# Minibinder variants against a DUF6916 domain-containing protein

The target is a DUF6916 domain-containing protein from Gammaproteobacteria, possibly a single domain of the full protein.

Target sequence: MLIDLQGLTAQAFSSELGQVFTAHTVPDPVQLILHNVIEGREVGGGFRTPFSLIFTTPMNVLLLEAQYRLSSPSGRDYELYLAPLAATPGDQRHYQALFS

Starting minibinder, 79 residues: SRISYEAEAELLEELSAILKELLGENIPLHYAPFPDEPEPGVTPEEARRVVEELKRFTGGDREASRAFERALREFLARQ

The two are predicted to dock like this:
């Protein structure tokens, strides 16, 4: 089920945290883990509090910056713009999807 | 007009080979197709964006940038 992103809050992703998502990419699908949900500062004025999703892949995979269709184990599909984060230490690549 | 997914995979393999030469690691590249689009595949503009991202990924290295540009140009010429 493709999820409408309008109006989603960070809390919508609490049950997805730590879960393995599948990105429907070329040449082959890629699995990512939803590693973190980071809330920004409440802005008022009826606007949604901005937040970021942080996904990870192993270092032997690189997702290029693009819009991706991600499927969660819960049967929810999301169309998210992912950007790789530079200079991340460790053995995982990090990617950000920003909701503002 | 759109470039087929098969042709796009060829470009990604060529770009990955350039990264392997620069970094000494085999890093397969993955990119999002638009499978629900009425015309599947990518545009030349989207392929251009991939190359611009790789230039940023390699910190603007001039030799890498020229290699990425050449690969894209030759690839588009044979489409």
């Amino acid at each position: 089920m493709l999820i409408d992103l309008q109006g989603l809050t960070a809390q919508a992703f609490s049950s997805e945290l730590g879960q393995v998502f599948t990105a429907h990419t070329v040449p082959d699908p890629v699995q990512l883990i939803l590693h973190n949900v980071i809330e920004g500062r409440e802005v008022g004025g009826g606007f949604r509090t901005p937040f970021s999703l942080i996904f990870t892949t192993p270092m032997n995979v690189l997702l290029l910056e693009a819009q991706y269709r991600l499927s969660s184990p819960s049967g929810r599909d999301y169309e998210l713009y992912l950007a790789p984060l530079a200079a991340t230490p460790g053995d995982q690549r990090h990617y950000q999807a920003l909701f503002s | 007009s759109r470039i087929s997914y098969e042709a796009e995979a060829e470009l990604l393999e060529e770009l990955s080979a350039i990264l392997k030469e620069l970094l000494g690691e085999n890093i397969p590249l993955h990119y999002a197709p638009f499978p629900d689009e009425p015309e599947p595949g990518v545009t030349p503009e989207e392929a251009r964006r991939v190359v611009e991202e790789l230039k940023r990924f390699t910190g603007g290295d001039r030799e890498a940038s020229r290699a990425f540009e050449r690969a894209l140009r030759e690839f588009l010429a044979r489409q």

The site combines a hydrophobic stretch, target L62 to L64, with a loop carrying T25, V26 and P27. The binder's strand pairs with that stretch through backbone hydrogen bonds, while its second helix covers target L62, L64 and E65. Every structure and binding outcome here is computed rather than measured. Each variant is compared with the parent sequence, meaning the best design up to that point.

## 1. A to L at position 32

A to L at position 32 is predicted to weaken binding. Binder A32 sits in a loop against target Y68, whereas the leucine variant cannot be placed reliably on the target. The space may suit only a small side chain. A32 stays.

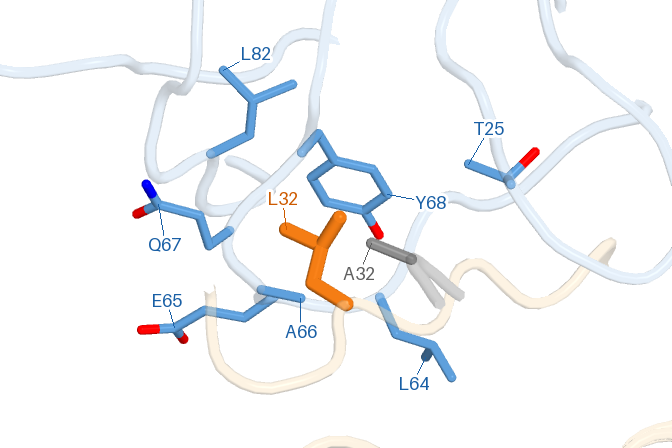
A to L at position 32, overlaid on the parent pose, with the old side chain gray, the new one orange and target residues, including T25 and Y68, blue. Here and below, any dashes link polar atoms that lie close in one sampled model; only those that persist from model to model count as bonds in the text.

## 2. F to V at position 57

Against the parent sequence, F to V at position 57 gives weaker predicted binding. Binder F57, in the second helix, rests on target L62. With valine, no dependable complex emerges, plausibly because the short side chain cannot cover that leucine. F57 is retained.

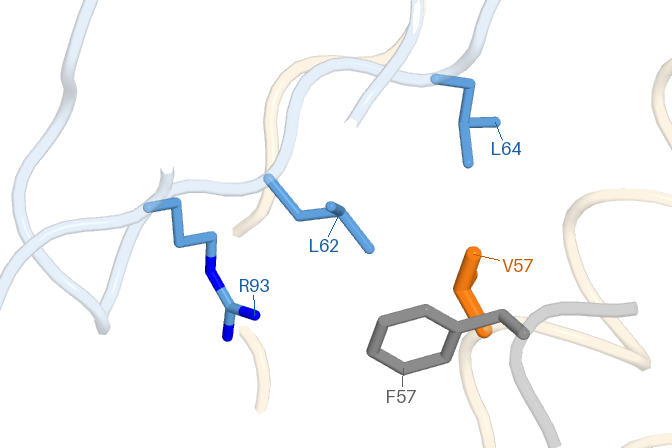
F to V at position 57, with target L62, L64 and R93.

## 3. H to I at position 30, Y to M at position 31

Built into the parent sequence, H to I at position 30 and Y to M at position 31 roughly preserve predicted binding. Binder H30 lies against target P27, V30 and L63 and pairs with the L62 and L64 backbone. Binder Y31 bonds to the target V26 backbone and contacts L64 and A66. Both replacements only graze the target, so the contacts do not explain the tie. Neither is kept.

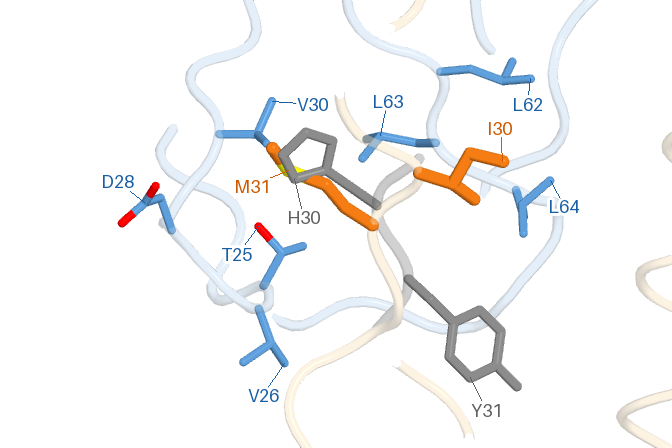
H to I at position 30 and Y to M at position 31, with target V26, V30 and L62 to L64.

## 4. L to F at position 12, R to V at position 49

With L to F at position 12 and R to V at position 49, predicted affinity goes down. Binder L12, in the first helix, brushes target V26 and L64, while binder R49, in the second, has no lasting contact. The variant's placement is uncertain. Crowding by phenylalanine or valine's low helix propensity could be responsible. Both mutations are dropped.

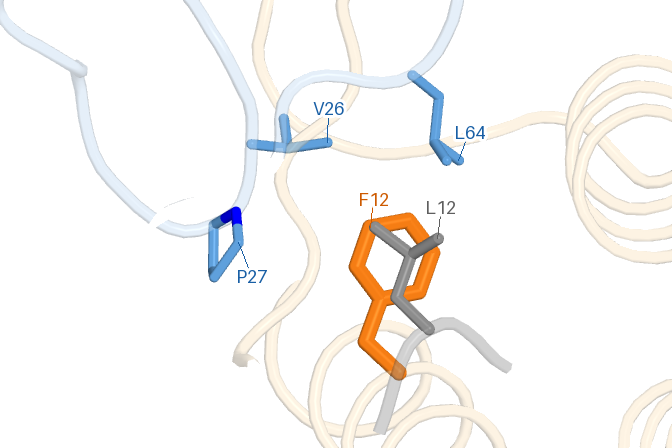
L to F at position 12, with target V26, P27 and L64.

## 5. R to N at position 56, F to R at position 57

In the modelled complex, R to N at position 56 with F to R at position 57 is an affinity-reducing change. Binder R56 forms a salt bridge with target E65, and binder F57 covers target L62. The variant finds no reliable binding position, and losing either interaction could contribute. The parent sequence stands.

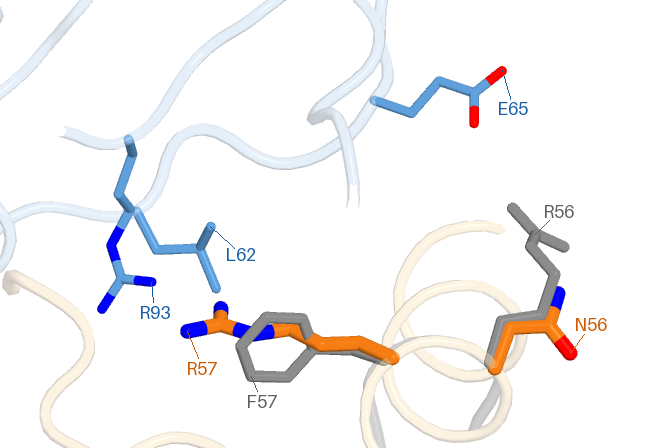
R to N at position 56 and F to R at position 57, overlaid on the parent pose, with target L62, E65 and R93.

## 6. E to R at position 53

E to R at position 53 is predicted to weaken binding. Binder E53 lies close to the like-charged target E65, so reversing its charge looks attractive. However, it also fits against target L64 and E65 and hydrogen-bonds to the E65 backbone. Arginine yields no trustworthy pose, suggesting that fit and hydrogen bonding outweigh the repulsion. E53 stays.

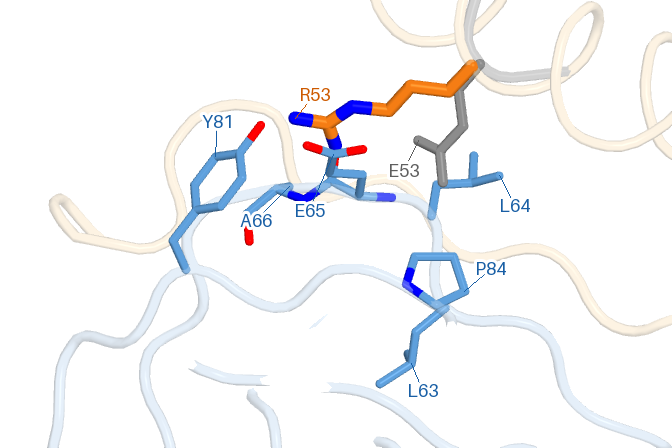
E to R at position 53, overlaid on the parent pose, with target L64, E65 and P84.

## 7. L to P at position 12, E to R at position 53

Relative to the parent sequence, L to P at position 12 with E to R at position 53 is predicted to bind more weakly. Binder L12's light touch on target V26 and L64 and binder E53's bond to target E65 give way to an unresolved interface. The arginine is unfavorable alone, and proline may also distort the first helix. Neither is kept.

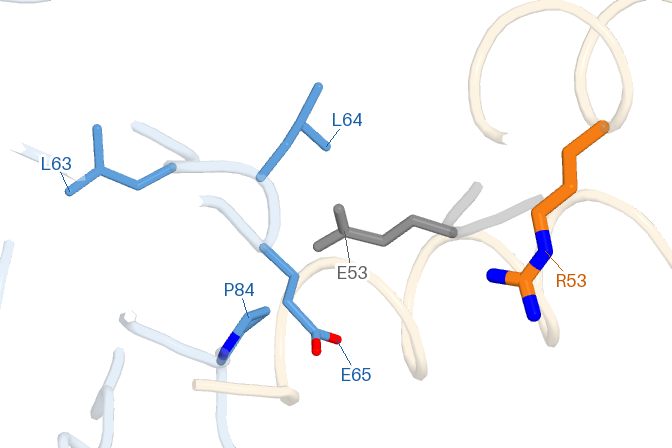
E to R at position 53, overlaid on the parent pose, with target L63, L64 and E65.

## 8. L to V at position 12, F to K at position 57

Introduced together, L to V at position 12 and F to K at position 57 loosen predicted binding. Valine shortens a side chain that only just reaches the target, and lysine puts a charge where a ring covered target L62. No convincing complex forms, as with the other replacements of binder F57, though valine may share the blame. Both are discarded.

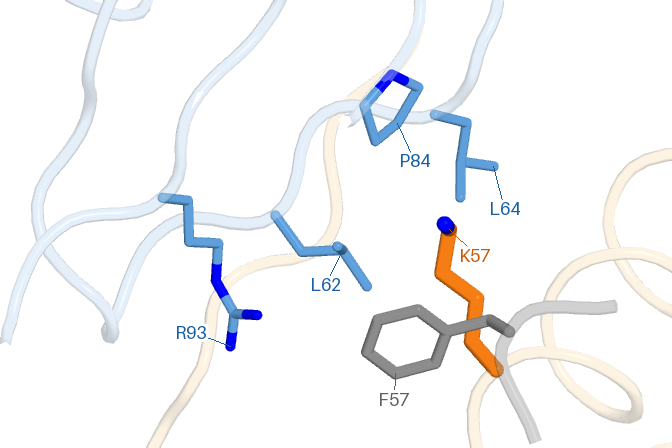
F to K at position 57, with target L62, L64 and R93.

## 9. V to L at position 50

Predicted affinity falls with V to L at position 50. Binder V50, in the second helix, meets target L64. Leucine is also hydrophobic, yet leaves the binder without a well-defined position, so size and shape probably matter here. V50 remains.

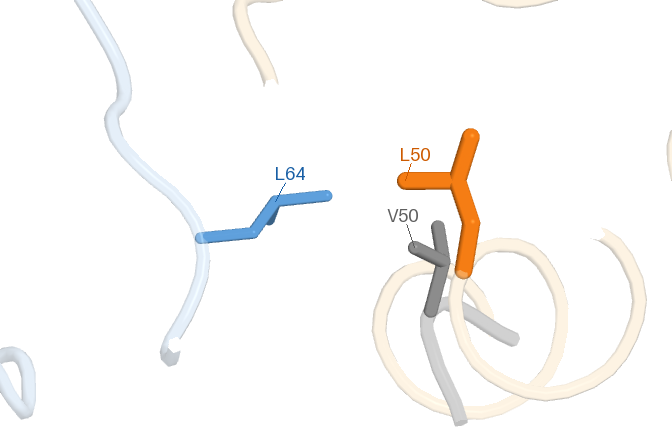
V to L at position 50, with target L64.

## 10. L to W at position 29, H to W at position 30

The combination of L to W at position 29 and H to W at position 30 reduces computed affinity. Binder L29 contacts target L62, and binder H30 pairs with the backbone of target L62 and L64. The variant cannot be positioned with confidence, perhaps because the bulky rings obstruct strand pairing. The parent sequence is unchanged.

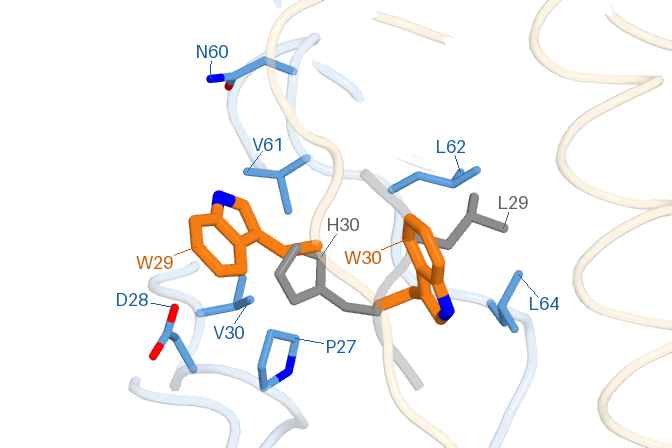
L to W at position 29 and H to W at position 30, with target P27, V30, L62 and L64.

## 11. E to K at position 13, P to S at position 28

E to K at position 13 and P to S at position 28 are predicted to strengthen binding greatly. Binder P28 pairs with the backbone of target L62. Serine keeps that bond and adds bonds to the target N60 backbone from both its own backbone and its hydroxyl. Binder K13 grazes target P27, where glutamate had no stable contact. Elsewhere, binder E8, A9 and I27 gain contacts with target V26, P27 and V61, respectively.

Proline lacks a backbone NH, so replacing it plausibly lets the strand pairing extend, although neither mutation is tested alone. This variant becomes the parent sequence.

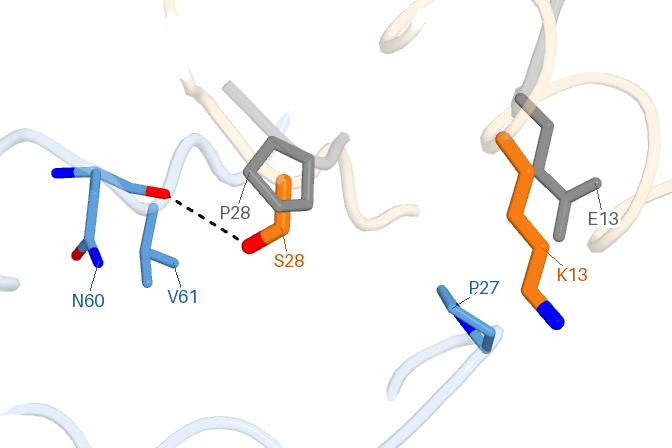
E to K at position 13 and P to S at position 28, with target P27, N60 and V61.

## 12. F to Y at position 34

Compared with the new parent sequence, F to Y at position 34 is about equivalent in predicted binding. Binder F34, in the loop after the strand, touches target Q67, while tyrosine makes no persistent contact. That interaction appears to contribute little. F34 stays.

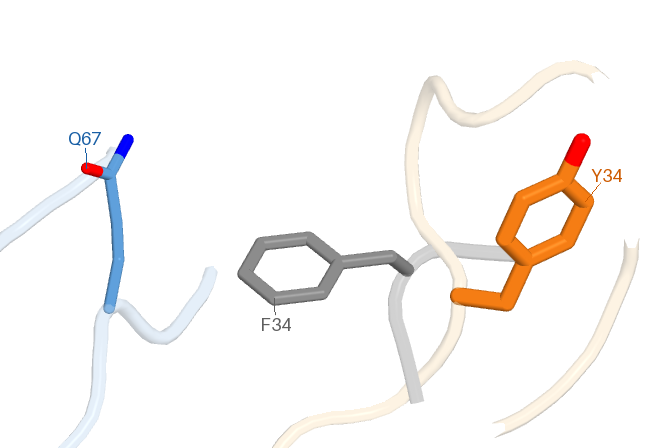
F to Y at position 34, with target Q67.

## 13. E to Q at position 8, L to Y at position 12

Placed in the parent sequence, E to Q at position 8 and L to Y at position 12 loosen predicted binding sharply. Binder E8 and L12 both lean on target V26. Glutamine loses that contact, and tyrosine meets target L64 instead. The first helix's hold on the target loop may therefore matter. Neither mutation is kept.

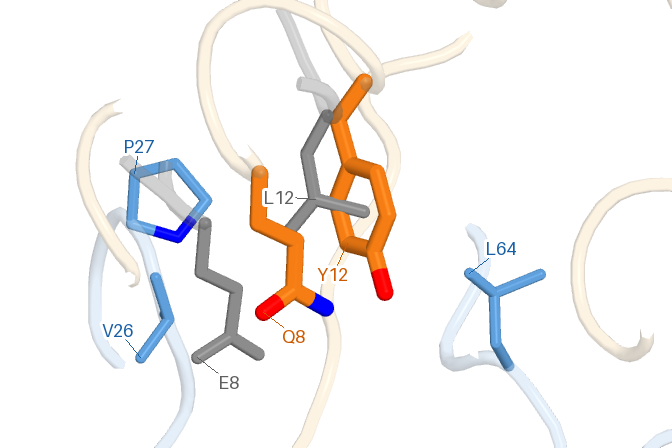
E to Q at position 8 and L to Y at position 12, with target V26, P27 and L64.

## 14. L to K at position 12, L to A at position 29

With L to K at position 12 and L to A at position 29, predicted affinity drops steeply. These binder leucines cover target V26 and L62, respectively, and without them no reliable complex is found. Adding a charge at one position and shrinking the other probably undermines both hydrophobic patches. The leucines stay.

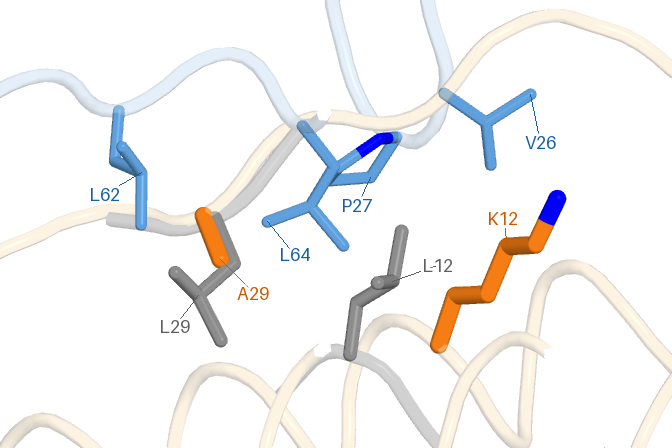
L to K at position 12 and L to A at position 29, with target V26, P27, L62 and L64.

## 15. L to Y at position 12, E to L at position 53

In the modelled complex, L to Y at position 12 with E to L at position 53 lowers affinity. Binder Y12 keeps the target V26 contact and adds P27, and binder Y5 also reaches V26. Binder L53 still meets target L64 and E65 but loses the hydrogen bond. Binder I27 leaves target V61, and the binder S28 hydroxyl releases target N60. The added packing seemingly cannot offset these losses, and the variant is set aside.

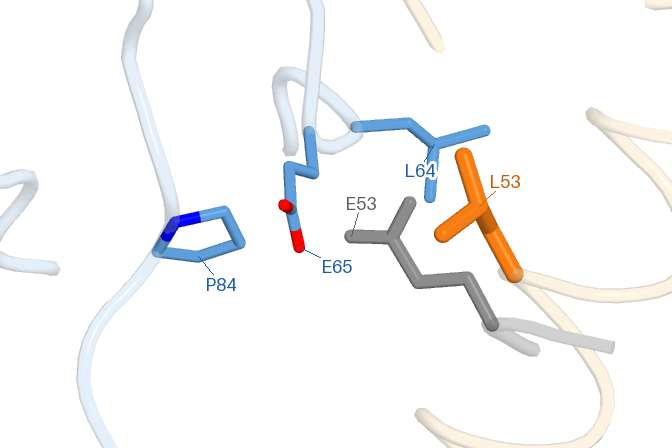
E to L at position 53, with target L64, E65 and P84.

## 16. L to P at position 29, E to D at position 53

L to P at position 29 and E to D at position 53 are predicted to weaken binding severely. Binder P29 contacts target L64 instead of L62, and the shorter D53 only skims target L64 and E65, without the hydrogen bond. Despite new contacts with target V26 and P27, the V61 contact and side-chain bonds to N60 and T25 disappear. Proline may strain the strand while aspartate falls short. Neither is kept.

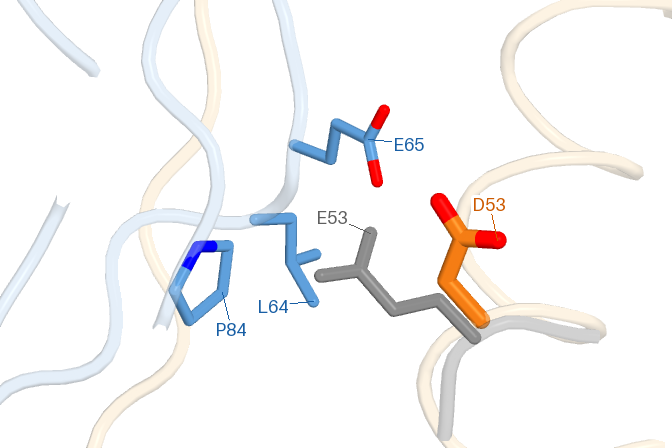
E to D at position 53, with target L64, E65 and P84.

## 17. E to K at position 21

Against the parent sequence, E to K at position 21 gives similar predicted binding. Neither side chain at this first-helix position engages the target, which probably explains the tolerance. Contacts shift elsewhere, including binder A32 moving from target Y68 to T25, with no clear net effect. E21 stays.

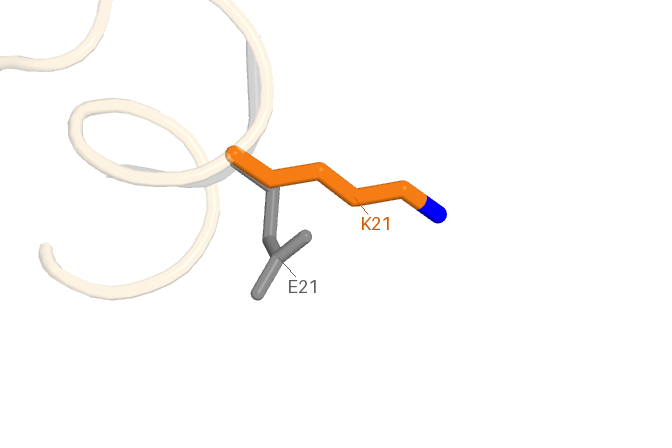
E to K at position 21, with no target residue near enough to draw.

## 18. P to Y at position 33

Built into the parent sequence, P to Y at position 33 tightens predicted binding. Binder P33, in the loop, rests on target H24 and T25. Tyrosine forms a backbone hydrogen bond with H24 and lies against T25 and V26, so the gain may reflect the newly available NH as well as the ring. Binder F34 gains target Y68 and R69, binder Y5 replaces E8 on target V26, and binder Y31 leaves target L64. This variant becomes the parent sequence.

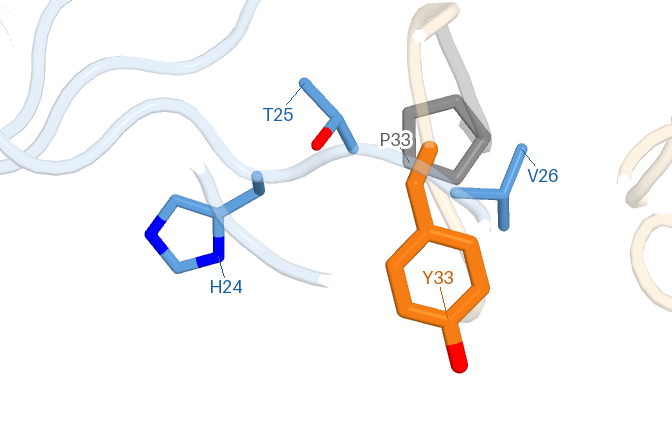
P to Y at position 33, with target H24, T25 and V26.

## 19. S to V at position 28, Y to H at position 31

Predicted affinity stays about level with S to V at position 28 and Y to H at position 31. Binder V28 loses the hydroxyl bond but still pairs with target N60 and L62. Binder H31 keeps the backbone bond to target V26 and trades A66 for L64. Contacts from binder K13 and I27 also lapse, suggesting that backbone pairing matters more than these side chains. Neither mutation is carried forward.

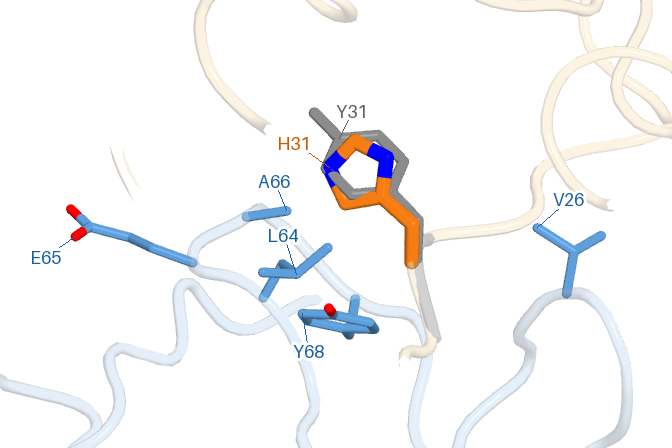
Y to H at position 31, with target V26, L64 and A66.

## The best design and what the predictions favor

Variant 18 is the best overall, with far stronger predicted binding than the start. It carries E to K at position 13, P to S at position 28 and P to Y at position 33.

Final sequence: SRISYEAEAELLKELSAILKELLGENISLHYAYFPDEPEPGVTPEEARRVVEELKRFTGGDREASRAFERALREFLARQ

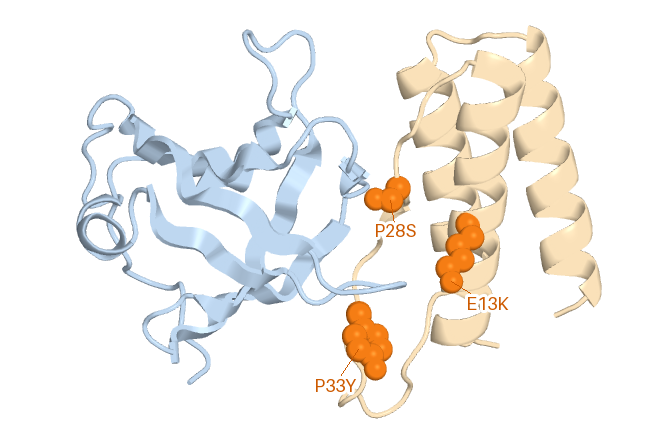
The final complex, with the target pale blue, the binder pale orange and side chains that differ from the start as orange spheres.

The predictions favor a binder whose residues 28 to 33 make backbone hydrogen bonds with target N60, L62 and L64, then V26 and H24. Positions 28 and 33 appear to benefit from a free backbone NH, with serine or valine serving at 28 and tyrosine at 33. Positions 30, 31 and 34 tolerate some substitution.

Around that backbone, the predictions favor closely fitted hydrophobic side chains: binder L12 and Y5 on target V26, binder L29 and aromatic F57 on target L62, compact binder V50 on target L64, and small binder A32 beside target Y68. Glutamate is preferred at binder position 53, where it reaches the target E65 backbone despite the nearby like charge.

Single mutations argue against leucine at binder positions 32 and 50, arginine at 53 and valine at 57. Paired mutations warn, less conclusively, against charge at 12 or 57, aromatic rings at 12, proline at 12 or 29, and adjacent tryptophans in the strand.